Engineer: The target is a putative pre-16S rRNA nuclease from Chloroflexota: MRELAIADTGRLLGVDYGDARIGLAISDPTGTIATPIEAIKAAGLADAENISKIATEIEARGIVVGLPLSLDGSQGLAARKVNAFCARLRKTTDLQVIAWDERMTTVAAHSLLRAAGKSPSKARGKERGKIDSASAAIILDSYMQSISNKH

The starting design is a 90-residue minibinder: MTRAERRRLRRARRRFRRRVEIALEGLAAGEISPEMAYIAIMIAFYRFGKDVYGNGLPFLPPLERPASEIGRYTVDELVAELDRRVERHQ

A model of the two together, with the target as the first chain:
Amino acid sequence: MRELAIADTGRLLGVDYGDARIGLAISDPTGTIATPIEAIKAAGLADAENISKIATEIEARGIVVGLPLSLDGSQGLAARKVNAFCARLRKTTDLQVIAWDERMTTVAAHSLLRAAGKSPSKARGKERGKIDSASAAIILDSYMQSISNKH
Amino acid sequence: MTRAERRRLRRARRRFRRRVEIALEGLAAGEISPEMAYIAIMIAFYRFGKDVYGNGLPFLPPLERPASEIGRYTVDELVAELDRRVERHQ
């Protein structure tokens, strides 16, 4: 029982799994804020290994992947692709992989990008990748708040 | 406002302060960029609005300073801006 409590400290990795890019975010070590980091290019079946390596590099205690459910809670094509990715990821890493409901984050992500003065098409250099990961940061924040609110 | 609502507001305000403290500290230490810090701070505004009022969008208007100058804010100034947004929402 207490092994899960010990593993509950440390950084989390947030993932917005998309067709062309995979948005990424990390938490601070206390699990309080989420910040975007550089997105990576989607590479199909290699995505699970690539994400597992990043999680290892940041010493993550878990991986949170946004699950794009329809507003009525049903799963469409995007959600099925995410579930398949999560299944591959779980086979690749021993870390906990959480598929987290991200309905209602799209408007917030666009608002955050506008507030930062950025557009994905106008991003430059390494800051472009970090800005593109705004959705991953919202997903991760939502998960972190949910586990904090339980206690 | 009820006692439970005041307690919820105080807890949410304390969480907001901690979040912006961590973001500004990470920026000052060179651990995150100004744009990363700006996004984390705006998420803190969004989270406050969603937790207290069920809707974070009214708390997402941009700050007056651009993201490149986010480090010029103090924690107290960001909390004051939160308080102004609370006042406008009510």

How does it sit?

Analyst: All structures and binding effects here are computed, not measured. Binder helix 1 lies against target D28, T32 and I33. Helix 2 spans the target's T35–P36 strand and its helices around L112 and D141, while a binder loop runs along target V107 to A115. Each candidate is compared with the template, the best design so far.

Engineer: Binder I22 rests against target D28, T32 and I33. How does I22→F alter recognition?

Analyst: Predicted recognition worsens. The ring gains target S27 and T35 but leaves T32, and binder I43 loses target D141. Its rigid bulk may shift the pose.

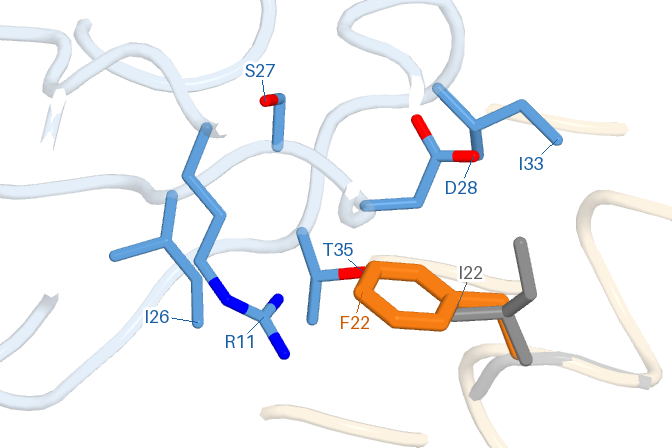
I22→F near target D28, I33 and T35, with the old binder overlaid on the new pose, old side chain gray, new orange and target residues blue. The close-ups each come from a single predicted structure, whose polar contacts are dashed; only those that persist from model to model count as bonds in the text.

Engineer: Binder A40 grazes target I33, A34 and T35. Does A40→R tend to improve or spoil binding?

Analyst: It is predicted to spoil it badly. No reliable pose emerges, suggesting there is no room for arginine.

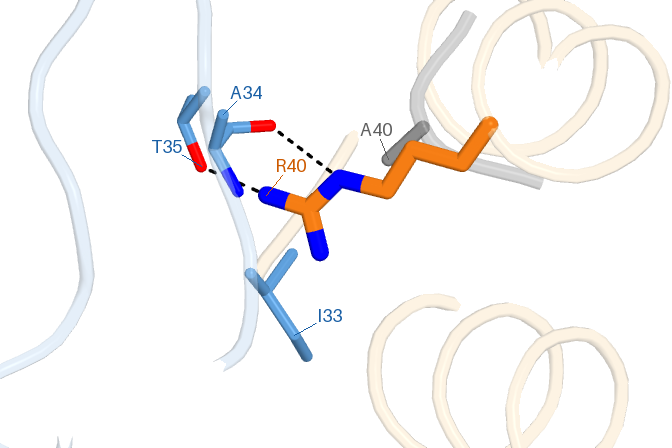
A40→R beside target I33, A34 and T35.

Engineer: Binder A23 just reaches target I33. How does A23→Y change affinity?

Analyst: Predicted affinity falls sharply. The binder cannot be placed with confidence, perhaps because the ring crowds I33.

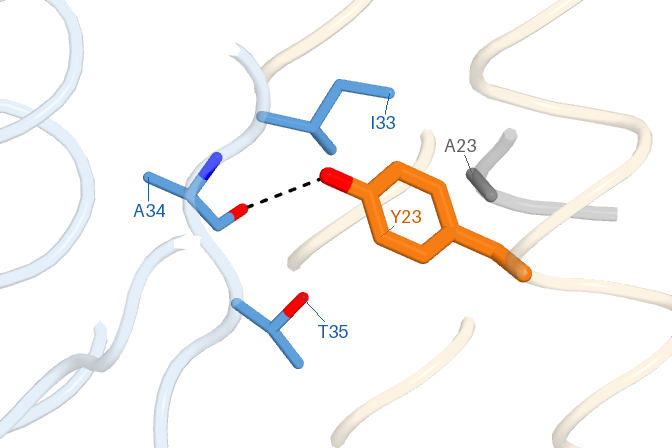
A23→Y near target I33, A34 and T35.

Engineer: Binder R18 leans on target T32. Should we expect improvement from R18→T?

Analyst: No, expect no meaningful change. Threonine only brushes T32, so that contact seems dispensable.

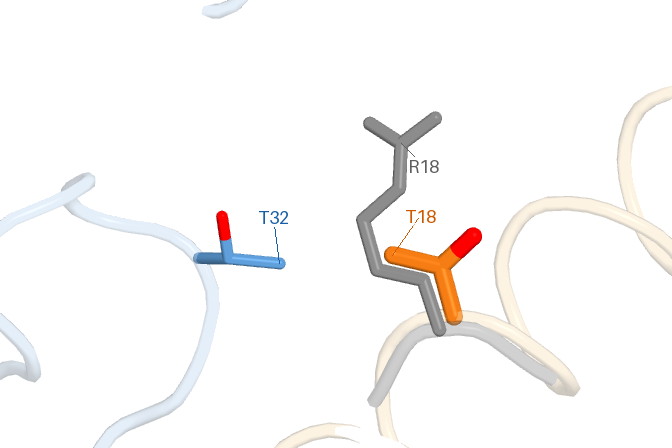
R18→T beside target T32.

Engineer: Binder M42 lies against target L112. Does M42→G lose affinity?

Analyst: Yes, a loss is predicted. Glycine hardly reaches L112, and although binder P61 picks up that contact, binder L60 loses target S111. The swap probably costs both hydrophobic packing and helix stability.

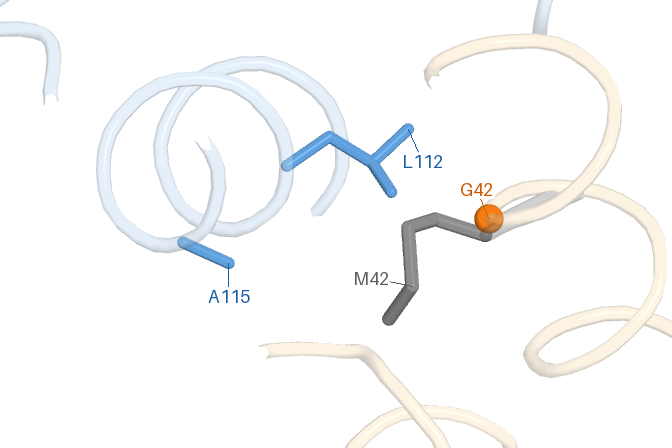
M42→G near target L112 and A115.

Engineer: Binder I43 nestles among target L112, A137, I138 and D141. What does I43→V do to recognition?

Analyst: Modelled recognition becomes far worse. Valine keeps only D141. Although just one carbon smaller, it apparently cannot fill this largely hydrophobic pocket.

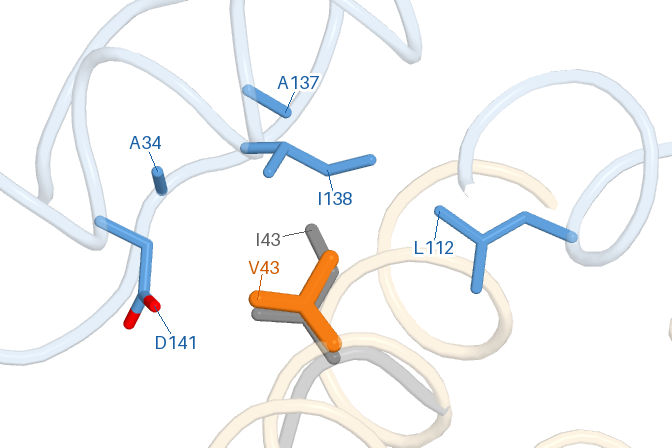
I43→V among target L112, A137, I138 and D141.

Engineer: Binder I32, in a loop, meets target T35. Does I32→V help or hurt binding?

Analyst: It is expected to hurt. Valine scarcely contacts T35, so reach probably matters here too.

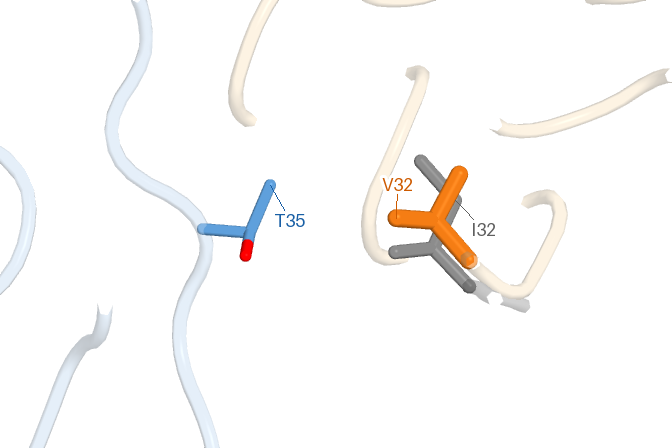
I32→V beside target T35.

Engineer: Binder loop residue P62 sits on target A115. How does affinity respond to P62→Y?

Analyst: Predicted affinity stays about level. Tyrosine only skims A115, and binder L57 loses target V107, while binder E35 pairs with target K130. These changes may be minor or may cancel.

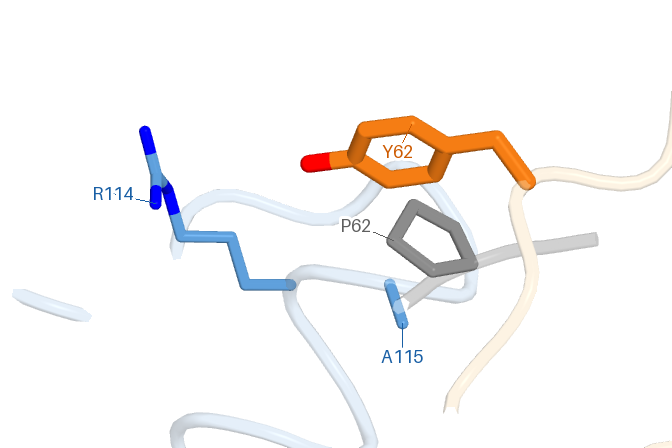
P62→Y near target R114 and A115.

Engineer: Binder E35, on helix 2, is near the like charge of target E127. Should E35→D improve things?

Analyst: No, expect much the same binding. Aspartate forms a salt bridge with target K118, but such pairs may earn little where water competes for them.

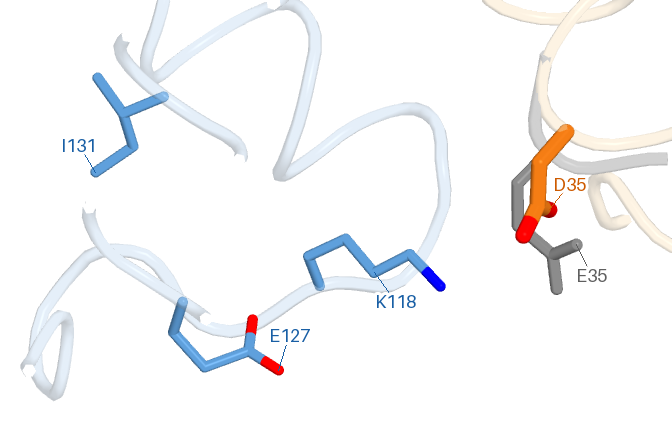
E35→D near target K118 and E127.

Engineer: Binder D51, also on helix 2, hydrogen-bonds to target Q145. Does D51→N cost affinity?

Analyst: No, it gains predicted affinity and becomes the template. Asparagine makes only glancing contact with Q145, so the contacts don't explain the gain. Removing a negative charge may help.

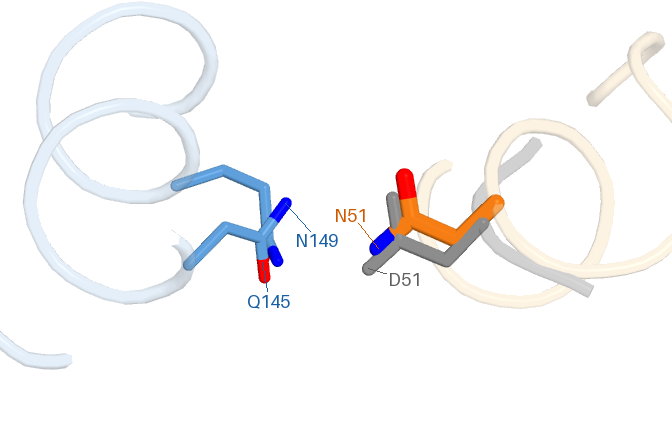
D51→N near target Q145 and N149.

Engineer: Binder R15, on helix 1, hydrogen-bonds to target N149. How does R15→Q affect recognition?

Analyst: Computed recognition is essentially unchanged. Glutamine merely grazes target Q145 and N149, suggesting the bond contributes little.

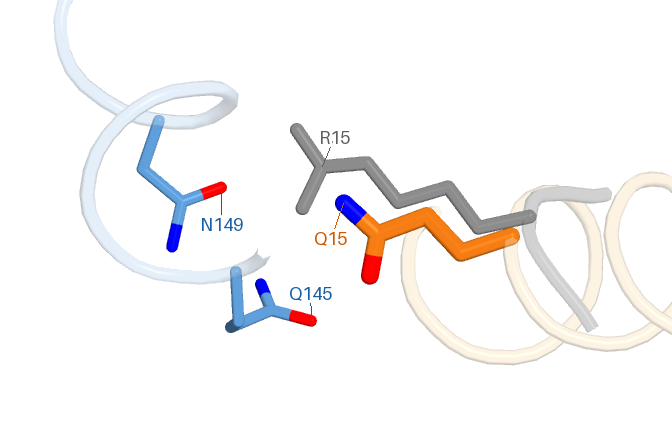
R15→Q near target Q145 and N149.

Engineer: Back at binder I22, against target D28, T32 and I33, does I22→V improve or spoil binding?

Analyst: It improves predicted binding, and this candidate becomes the template. Valine keeps those contacts, while binder R15 gains a hydrogen bond to the backbone of target S148. A smaller side chain may let helix 1 settle more comfortably.

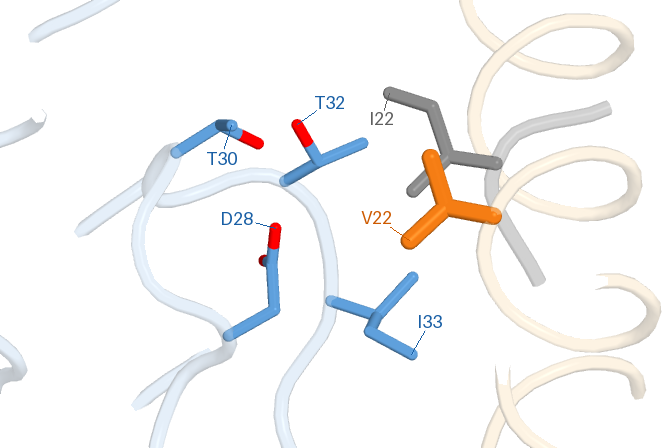
I22→V beside target D28, T32 and I33.

Engineer: Binder V22 now occupies that same patch. What happens to affinity with V22→Y?

Analyst: It is predicted to drop steeply, and no dependable pose remains. As with phenylalanine, an aromatic ring seems to fit poorly against this target loop.

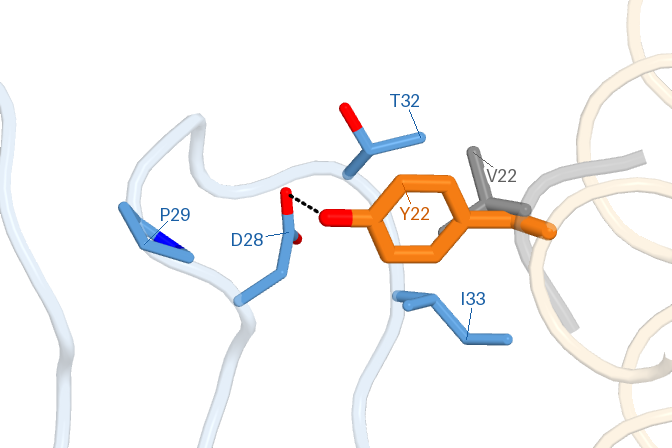
V22→Y near target D28, P29, T32 and I33.

Engineer: Binder R15 now hydrogen-bonds to target N149 and the S148 backbone. Would R15→N bring an improvement?

Analyst: No, expect little difference. Asparagine makes no lasting target contact, which again suggests these bonds are optional.

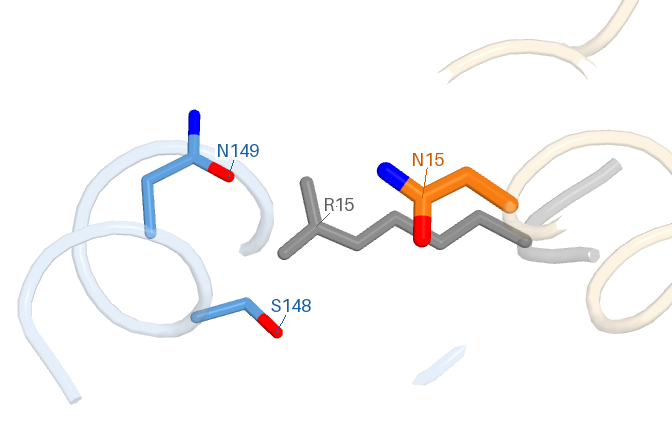
R15→N near target S148 and N149.

Engineer: In the template, binder R19 rests on target I33. Does R19→K sacrifice affinity?

Analyst: No, modelled affinity rises, making this the template. Lysine keeps I33 and adds a salt bridge to target D141 and a hydrogen bond to target Q145, though binder R15 loses its S148 bond. The compact charged tip probably suits this polar pair better.

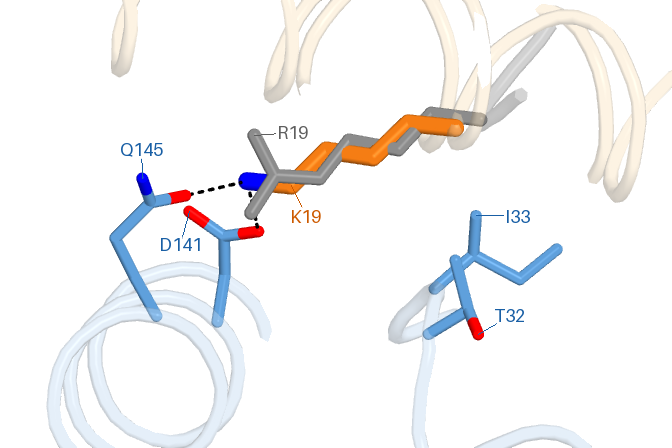
R19→K among target I33, D141 and Q145.

Engineer: Binder G26, in helix 1, has no persistent target contact. Does G26→A alter recognition?

Analyst: Predicted recognition holds steady. Alanine also stays clear of the target, which probably explains it.

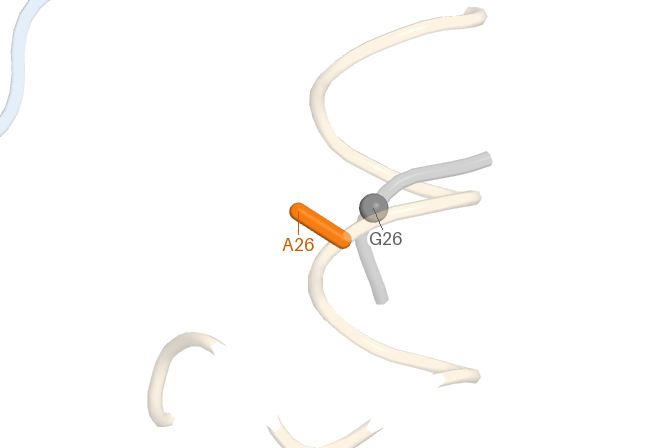
G26→A, with no target residue close enough to draw.

Engineer: Binder V22 still meets target D28, T32 and I33. Is V22→R good or bad for binding?

Analyst: Neither, by prediction, so valine stays. Arginine keeps those contacts and forms a salt bridge with D28, while binder E35 loses its bridge to target K118. Unlike a ring, the flexible chain can presumably bend to fit.

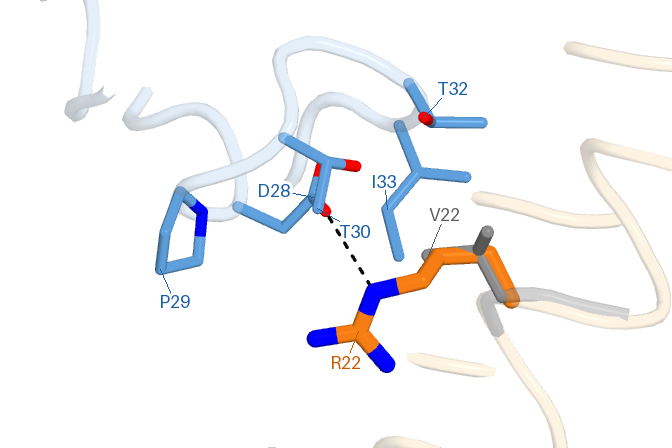
V22→R beside target D28, T32 and I33.

Engineer: Which design comes out best overall?

Analyst: The one carrying D51→N, I22→V and R19→K. Its modelled interface is confident, and its predicted binding is far better than the starting design's: MTRAERRRLRRARRRFRRKVEVALEGLAAGEISPEMAYIAIMIAFYRFGKNVYGNGLPFLPPLERPASEIGRYTVDELVAELDRRVERHQ

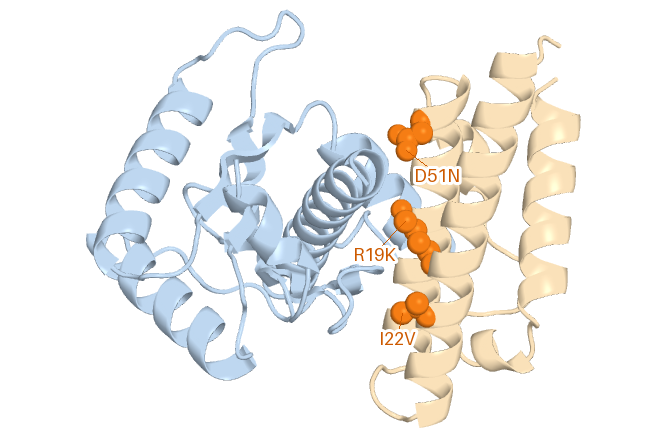
The final complex, with the target pale blue, the binder pale orange and side chains differing from the start as orange spheres.

Engineer: What does this target want from a binder?

Analyst: The predictions favor a closely fitted hydrophobic centre: binder I43 among target L112, A137 and I138, supported by M42, with binder I32 also kept at full length. Binder Y38, I39 and Y46 extend the packing and R47 pairs with target D141, though no swap tests them.

Around that centre, they favor lysine at binder position 19 to reach target D141 and Q145, compact valine or flexible arginine at 22, and asparagine over aspartate at 51. Binder positions 15, 18, 26, 35 and 62 tolerate the swaps tried, and a new salt bridge alone does not guarantee a gain. The predictions argue against aromatic rings at 22, bulky replacements for A23 and A40, and trimming I32, M42 or especially I43.